# Fitting an antibody to the edge of a cupin

One leucine stands out on this target, a cupin type-2 domain-containing protein from Actinomycetes. It sits in a strand, where its backbone forms hydrogen bonds with a light-chain loop of our starting antibody Fv. Every structure and change in binding described here is computed, not measured.

Target: MTESVVRVTLLEQSLPDTAVGTVQVRRITLQPDVAGGPHHHNGPVFGSIESGSVFFQVDGGSPTILRAGDVFYEPADTLIDRFDATSEGVTFLGYFLVGPDQAPELTPGPPVVELLPHTEGP

Starting antibody: VH: QVQLVQSGAEVKKPGASVKVSCKASGYTFTKFFMHWVRQAPGQGLEWMGRIDPKNGNTKYAPRLQDRVTMTRDTSTSTVYMELSSLRSEDTAVYYCARLESSKPNDYWGQGTTVTVSS VL: DVVMTQSPLSLPVTLGQPASISCKSSQSLENEMGQSYLHWFQQRPGQSPRRLIYKVSKRDSGVPDRFSGSGSGTDFTLKISRVEAEDVGVYYCMQATYGTWTFGQGTRLEIK

Co-folded model of the target and the binder:
Amino acid sequence: MTESVVRVTLLEQSLPDTAVGTVQVRRITLQPDVAGGPHHHNGPVFGSIESGSVFFQVDGGSPTILRAGDVFYEPADTLIDRFDATSEGVTFLGYFLVGPDQAPELTPGPPVVELLPHTEGP
Amino acid sequence: QVQLVQSGAEVKKPGASVKVSCKASGYTFTKFFMHWVRQAPGQGLEWMGRIDPKNGNTKYAPRLQDRVTMTRDTSTSTVYMELSSLRSEDTAVYYCARLESSKPNDYWGQGTTVTVSS
Amino acid sequence: DVVMTQSPLSLPVTLGQPASISCKSSQSLENEMGQSYLHWFQQRPGQSPRRLIYKVSKRDSGVPDRFSGSGSGTDFTLKISRVEAEDVGVYYCMQATYGTWTFGQGTRLEIK
């Protein structure tokens, strides 16, 4: 039976109470085997894989491979351990959410978090 | 004050291994990657690899990945770099380093001289 | 692998005169956001390296304003507007865009 309207929820993600002033959307292509490497963003990122595939891993969690039709989420100020194109390469839409006077950023390595002394006890 | 203090100079024979330590203080050890860089006498800087002290994940320079191992001990805030099957061309000063690509200032250890001679 | 090529490799300069060092990468250093993580380091004789410039053009704390960086894509430049005696040393460019570090060969700056 064919429905006139078909809906499938691919992702529903709660965000911190943060003002969003800009949403930038980019179509990004990583050539085969290009490694984005560990990084973080200054705002939440949502994305959709259009073609190819990418290795994806967030903050020490389970690694996975995203393929065409998959959607993903990168929390703000959170280490993305991997976003590395497979031998197929990858093209995706990235939706970058930032505050009113901010531009989207991608910073290599882990985020810096200011903490009180002894937050990392033995 | 961020400080990186490295272990002392080493003299080794070809075929041996060396393990250099780098003790960090003045910051939250698990929040930053630690890099290792070496410099042969009269030569430029060569990146060897890095470690994420939070989970122990590493990435090594392809030229060295068969011989280098980086580890850490979070209880002592110390990273280690071990280079095996030493050759005379491994004679160098070995540095640990921490830097933020988007914020001011880097921090380097004082360097550890490793001499490989027969 | 990203190859970083510096020129010149040896740079004799008269005190008070400008100096310019070129760094070229084998591929673009622009990430998905158009940012380039190209850094410049100074190593004075007998010392550990010290970063001067990060993200192409931003000076680290305590770095004199006579040092400036510029460039984009694959071509980058470090300039010293007026060389002082304390500037003697070796200068390295380095890329961190791709999650690994790759240094240039170094440029030795000397006072002639």

Numbering runs sequentially along each chain, without an antibody scheme. Antibody residues are marked heavy or light; all others, including that leucine, Leu106, belong to the target. Each mutant is built on the running best and replaces it only if predicted to bind better.

## The heavy loops and the proline-rich stretch

Problem: Heavy Ser102 in CDR-H3 touches Thr107, while light Glu32 in CDR-L1 lies against Ile28 and Leu30. Is predicted binding worse or better with heavy Ser102→Leu/light Glu32→Asp?

Solution: Worse. The leucine finds no new partner. The shorter aspartate hydrogen-bonds to Arg26 through its backbone but loses Leu30, so reduced reach may contribute.

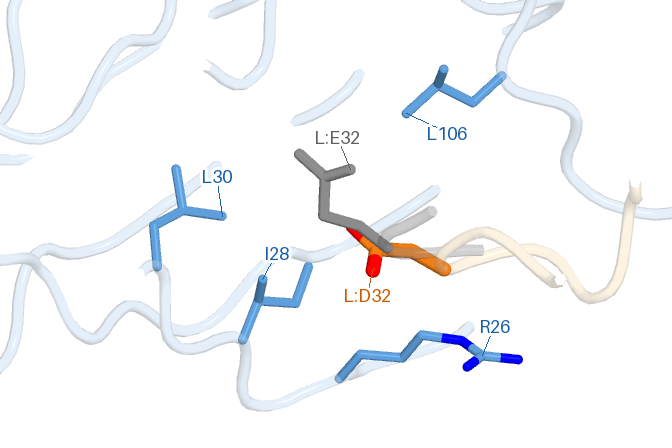
Light Glu32→Asp near Arg26, Ile28 and Leu30, with the old side chain gray, the new one orange and the target blue. Throughout, dashed lines are the polar contacts of just the one model drawn; only those that persist from model to model count as bonds in the text.

Problem: Heavy Phe33 in CDR-H1 rests on Pro38, Gly109 and Pro110; heavy Glu100 in CDR-H3 grazes Pro110 and Val112. Would heavy Phe33→Met/Glu100→Asp be expected to raise or lower binding?

Solution: Lower it sharply, most likely. No reliable complex emerges. A flexible methionine may be a poor replacement for a flat ring against prolines.

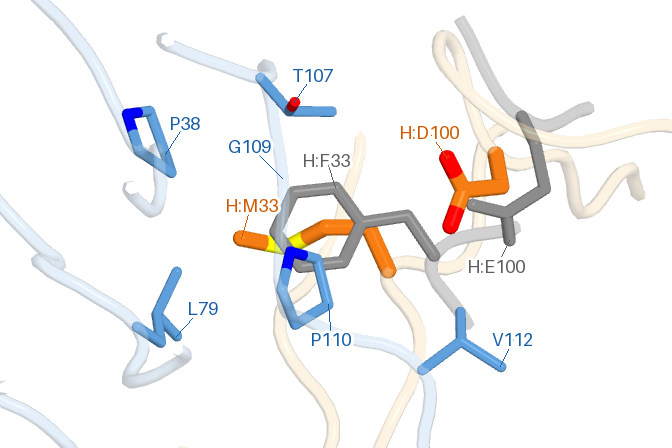
Heavy Phe33→Met/Glu100→Asp with Pro38, Gly109, Pro110 and Val112.

Problem: Heavy Phe32 contacts Val112, which heavy Glu100 also skims. Is the heavy Phe32→Ile/Glu100→Asp mutant expected to bind less well than the running best?

Solution: No, it is predicted to bind better, and it becomes the running best. Both new residues touch the target only lightly, but hydrogen bonds appear elsewhere: heavy Thr28 to Leu116, light Glu32 to Arg26, and light Gly99 to Gly36. Smaller side chains may let the antibody settle differently. The shared aspartate also makes methionine the likelier cause of the previous loss.

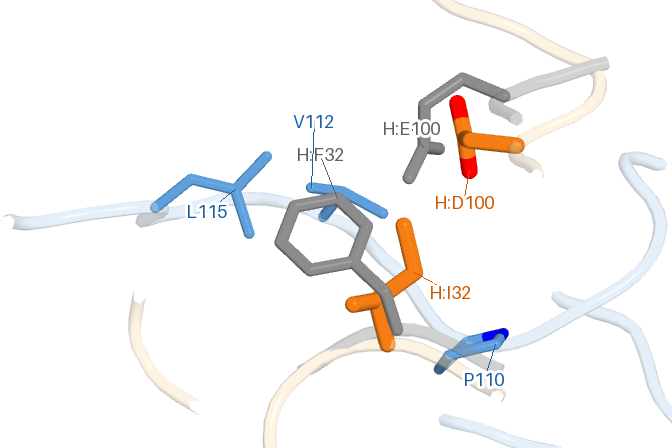
Heavy Phe32→Ile/Glu100→Asp with Pro110, Val112 and Leu115.

## CDR-H3 and the surrounding loops

Problem: Heavy Lys103 leans on Val112, and light Tyr98 in CDR-L3 brushes Ala35 and Gly36. Does modelled binding survive heavy Lys103→Arg/light Tyr98→His intact?

Solution: No, it is predicted to weaken. Arginine adds Leu115, but histidine holds no steady contact, and heavy Ser101 leaves Pro108. Either substitution could be responsible.

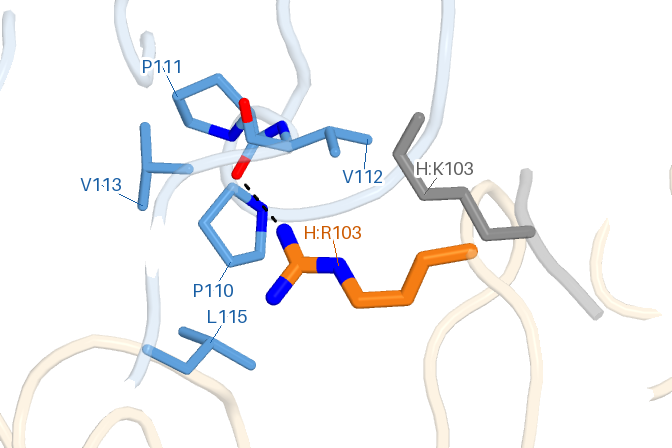
Heavy Lys103→Arg beside Val112 and Leu115.

Problem: Light Met33 nestles among Phe96, Pro104, Glu105 and Leu106, and heavy Lys103 still meets Val112. Does heavy Lys103→Arg/light Met33→Leu raise, lower or preserve predicted binding?

Solution: It raises it, and both substitutions carry forward. Arginine again reaches Leu115, while leucine keeps methionine's partners and adds Arg26. A branched, less flexible side chain may suit this largely hydrophobic patch, though neither substitution can claim the gain alone.

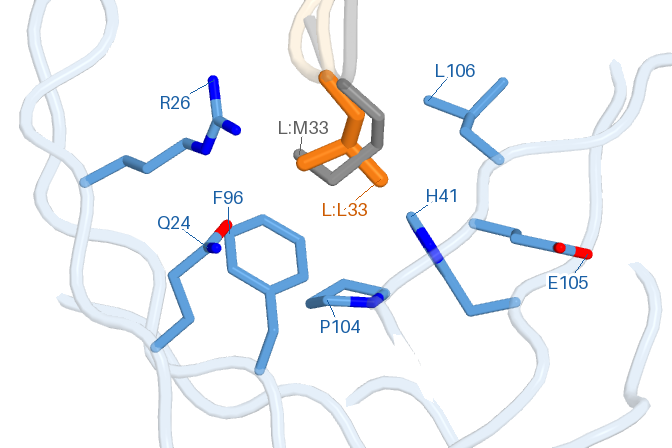
Light Met33→Leu among Arg26, Phe96, Pro104 and Leu106.

Problem: Heavy Ile32 skims Pro110 and Leu115; heavy Asn55 in CDR-H2 just reaches Gly60 and Asp81. Is computed binding worse or better with heavy Ile32→Tyr/Asn55→Gln?

Solution: Neither; it is about the same, so the running best stands. Tyrosine settles on Val112 and glutamine stays peripheral. The added packing brings no evident net benefit.

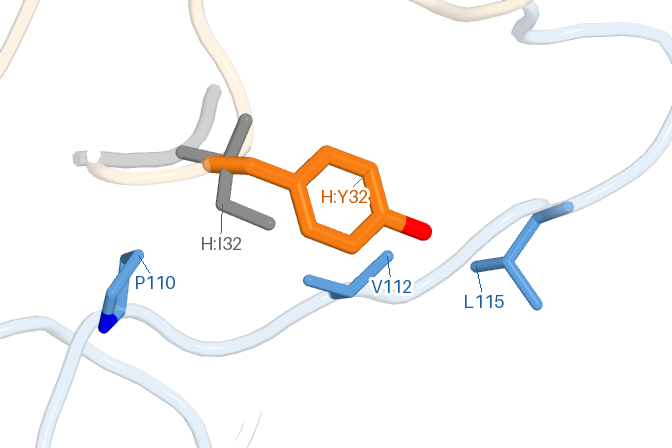
Heavy Ile32→Tyr with Pro110, Val112 and Leu115.

## Around the Ala35 to Pro38 loop

Problem: Light Gly99 makes backbone-to-backbone hydrogen bonds with Ala35 and Gly36. Would light Gly99→Asp be expected to raise or lower binding?

Solution: Raise it, most likely, and the substitution joins the running best. Aspartate keeps the Ala35 bond and lies against Ala35 and Gly37. That packing may outweigh any repulsion from nearby Asp84.

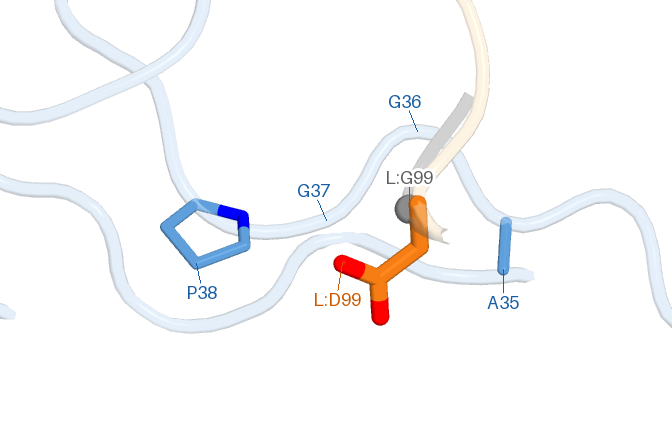
Light Gly99→Asp against Ala35, Gly36 and Gly37.

Problem: Heavy Phe33 now covers Pro38, Leu79, Gly109 and Pro110, and heavy Arg103 touches Val112. Would the heavy Phe33→Val/Arg103→Met mutant be expected to bind less well?

Solution: Yes, it is predicted to bind far less well, with no dependable bound arrangement. Valine probably cannot span the ring's footprint, although losing arginine may also matter.

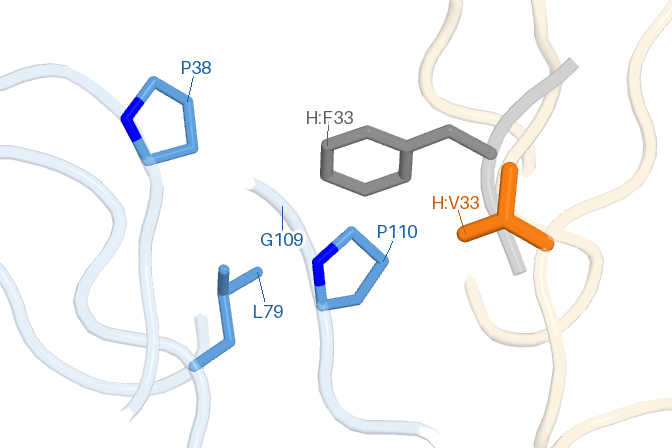
Heavy Phe33→Val with Pro38, Leu79, Gly109 and Pro110.

Problem: Heavy Arg50 presses on Pro38, while heavy Asp100 scarcely meets Val112. Does predicted binding survive heavy Arg50→Leu/Asp100→Trp intact?

Solution: No, it is expected to weaken greatly. Tryptophan contacts Val112, but leucine loses Pro38 and light Asp99 loses its Ala35 bond. The hold on this target loop seems to loosen.

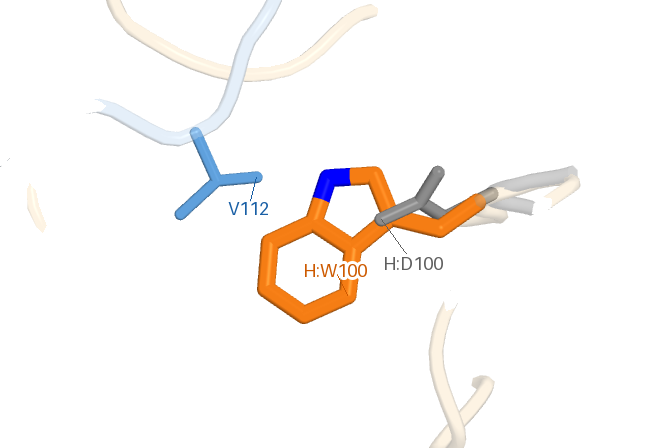
Heavy Asp100→Trp beside Val112.

Problem: Heavy Ser101 touches Pro108, and light Asp99 holds Ala35 and Gly37. Does heavy Ser101→Ala/light Asp99→Ile raise, lower or preserve modelled binding?

Solution: It lowers it substantially. Both replacements keep their packing partners, but the Ala35 hydrogen bond disappears. Beta-branched isoleucine may disfavor a backbone shape that glycine and aspartate allow.

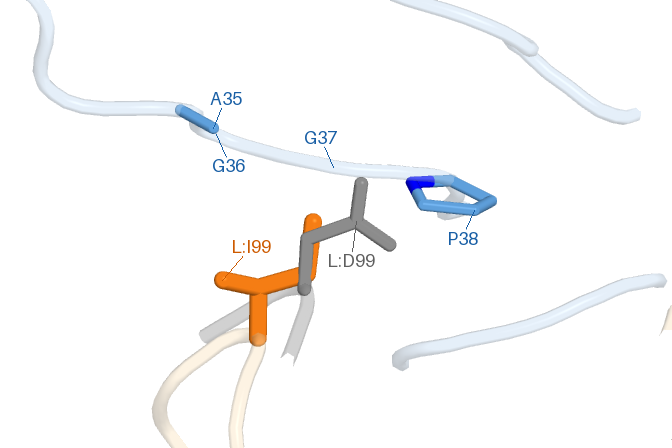
Light Asp99→Ile against Ala35 and Gly37.

## The Leu106 strand and the target's tail

Problem: Heavy Gly26 grazes Leu115. Light Tyr37 lies along Leu106, Thr107 and Pro108, hydrogen-bonding to Thr107 and the Leu106 backbone. Is predicted binding worse or better with heavy Gly26→Glu/light Tyr37→Arg?

Solution: Far worse, and the antibody cannot be placed with confidence. Arginine can donate hydrogen bonds but probably cannot reproduce the ring's fit. The glutamate's share is unknown.

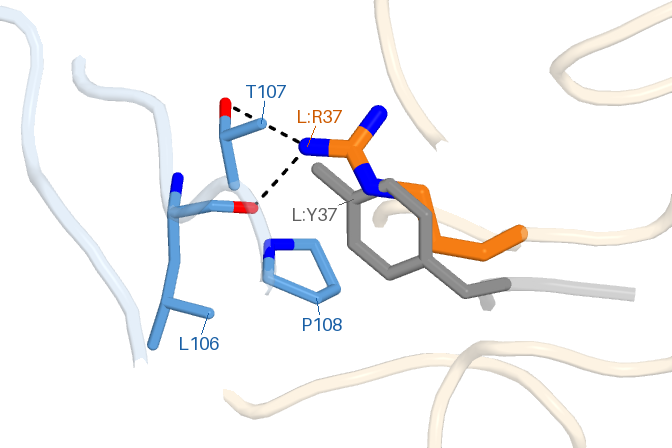
Light Tyr37→Arg along Leu106, Thr107 and Pro108.

Problem: Heavy Arg103 rests on Val112. Light Gln35 contacts Glu105 and Leu106, bonding to the latter's backbone. Would heavy Arg103→Lys/light Gln35→Asn be expected to raise or lower binding?

Solution: Lower it greatly, most likely. Asparagine keeps the bond but loses the Leu106 packing. Lysine bonds to the Val112 backbone and light Lys55 forms a salt bridge with Glu105, yet these polar gains apparently cannot offset packing lost here and at Pro38, Leu79 and Leu115.

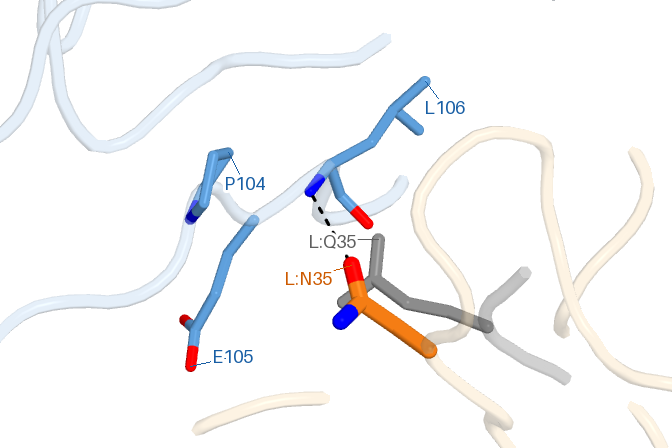
Light Gln35→Asn with Pro104, Glu105 and Leu106.

Problem: Heavy Tyr27 in CDR-H1 sits against Leu115. Is the heavy Tyr27→Phe mutant expected to bind less well?

Solution: No, its predicted binding is comparable, and the running best keeps tyrosine. Phenylalanine only brushes the tail from Leu115 to His118, suggesting that the hydroxyl contributes little.

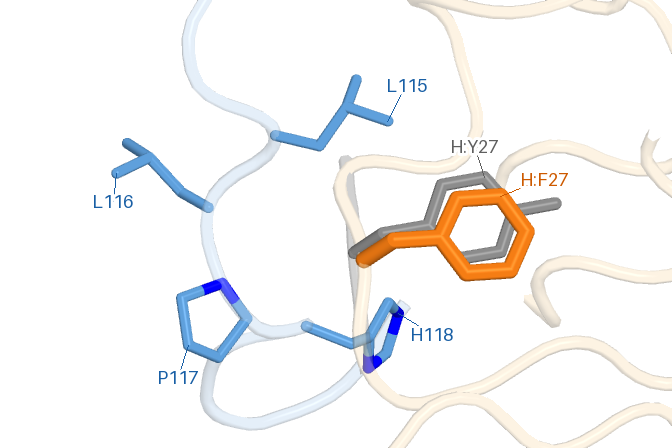
Heavy Tyr27→Phe near Leu115, Leu116, Pro117 and His118.

Problem: Light Gln35 holds Glu105 and Leu106, while light Tyr98 skims Val34, Ala35 and Gly36. Does computed binding survive light Gln35→Asn/Tyr98→His intact?

Solution: No, it is predicted to fall steeply. Asparagine again gives up Leu106 packing, histidine again finds no lasting partner, and light Asp99 loses its Ala35 bond. Glutamine's extra length probably matters, but neither substitution is tested alone.

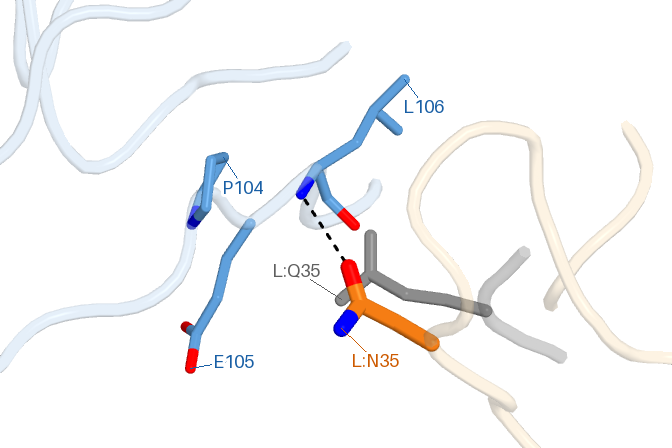
Light Gln35→Asn beside Glu105 and Leu106.

Problem: Heavy Ile32 now contacts Val112, and light Tyr37 bonds to Leu106 and Thr107. Does heavy Ile32→Asn/light Tyr37→Phe raise, lower or preserve predicted binding?

Solution: It lowers it sharply. Phenylalanine retains the ring's packing but, lacking a hydroxyl, drops the hydrogen bonds. Polar asparagine leaves Val112 and merely grazes Pro110. Both losses plausibly count.

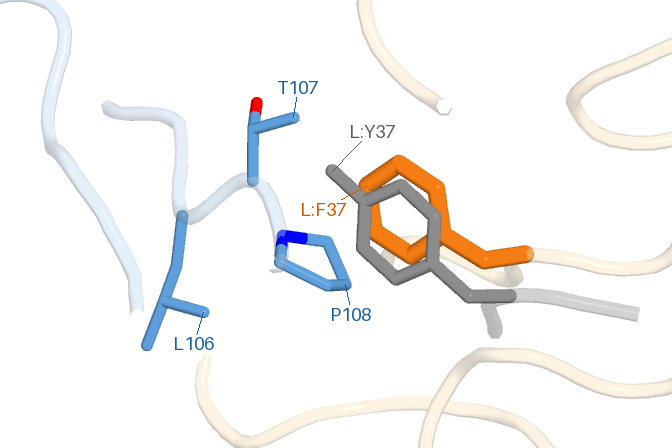
Light Tyr37→Phe along Leu106, Thr107 and Pro108.

Problem: Heavy Phe33 spans Pro38, Leu79, Gly109 and Pro110; heavy Ser102 meets Thr107. Is modelled binding worse or better with heavy Phe33→Asp/Ser102→Arg?

Solution: Much worse, with no trustworthy complex to inspect. A carboxylate likely suits the nonpolar patch poorly, and arginine may crowd the strand.

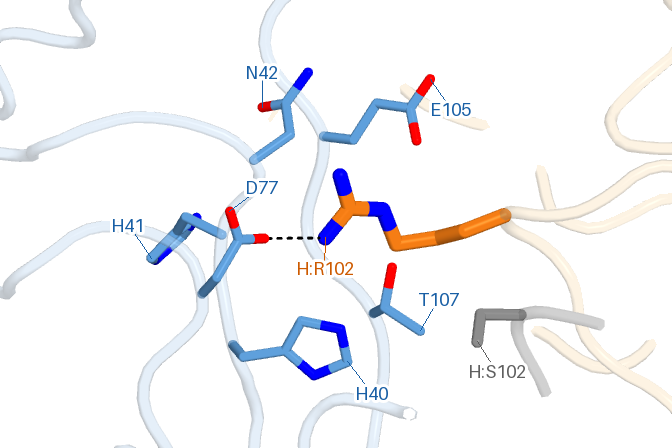
Heavy Ser102→Arg near His41, Glu105 and Thr107.

Problem: Light Asn31 hydrogen-bonds to the Leu106 backbone, and light Tyr98 brushes Val34 through Gly36. Would light Asn31→Phe/Tyr98→Phe be expected to raise or lower binding?

Solution: Lower it a great deal, most likely. Light Phe31 trades the hydrogen bond for contact with Leu30, Val34 and Gly36, while light Phe98 stays marginal. Light Gln35 also loses its Leu106 packing, suggesting a disturbed grip on the strand.

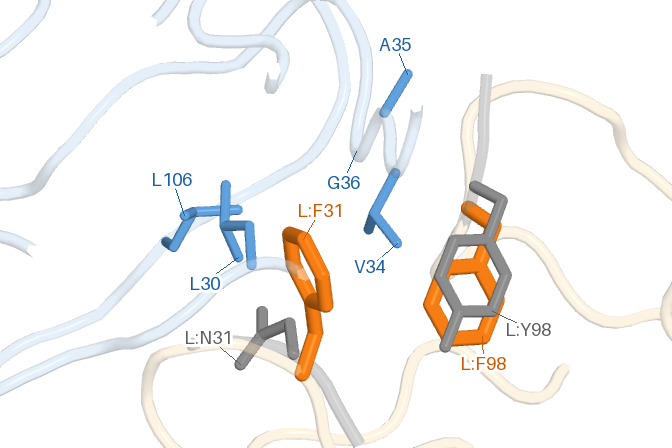
Light Asn31→Phe/Tyr98→Phe with Leu30, Val34, Gly36 and Leu106.

## The whole interface

The best design carries heavy Phe32→Ile/Glu100→Asp/Lys103→Arg and light Met33→Leu/Gly99→Asp. It is predicted to bind far better than the start, with a confidently modelled interface.

Final antibody: VH: QVQLVQSGAEVKKPGASVKVSCKASGYTFTKIFMHWVRQAPGQGLEWMGRIDPKNGNTKYAPRLQDRVTMTRDTSTSTVYMELSSLRSEDTAVYYCARLDSSRPNDYWGQGTTVTVSS VL: DVVMTQSPLSLPVTLGQPASISCKSSQSLENELGQSYLHWFQQRPGQSPRRLIYKVSKRDSGVPDRFSGSGSGTDFTLKISRVEAEDVGVYYCMQATYDTWTFGQGTRLEIK

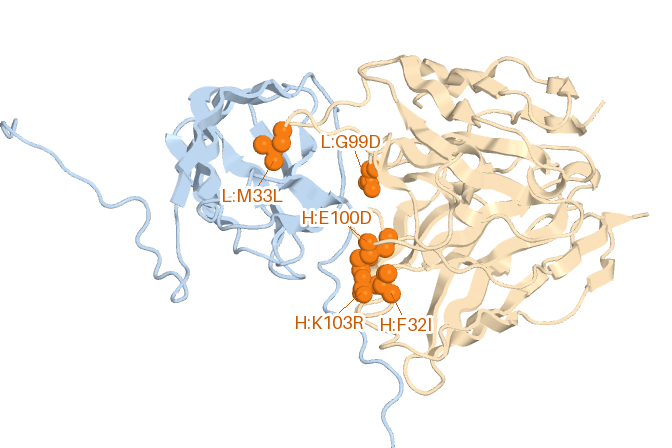
The final complex, with the target pale blue, the antibody pale orange and the side chains that differ from the start as orange spheres.

What does this target want? Along the Leu106 strand, the predictions favor side chains that hydrogen-bond to the backbone: a small amide at light 31, the longer glutamine at light 35, and tyrosine with its hydroxyl at light 37. Beside them, light Leu33 supplies hydrophobic contact with Phe96.

Over Pro38 and Pro110, they favor an aromatic ring at heavy 33, since every mutant replacing it loses a reliable complex. Heavy Arg50 also meets Pro38, heavy Lys54 pairs with Asp59, small serines at heavy 101 and 102 line the strand, and heavy Ile32 and heavy Arg103 cover Val112. At light 99 they favor aspartate, which adds packing while keeping the Ala35 backbone bond. That is the only gain traced to a single substitution; preferences drawn from paired substitutions are less certain.

The predictions argue against shortening side chains that reach the strand, removing the rings that lie on prolines, and trading hydrogen bonds to the target's backbone for hydrophobic bulk.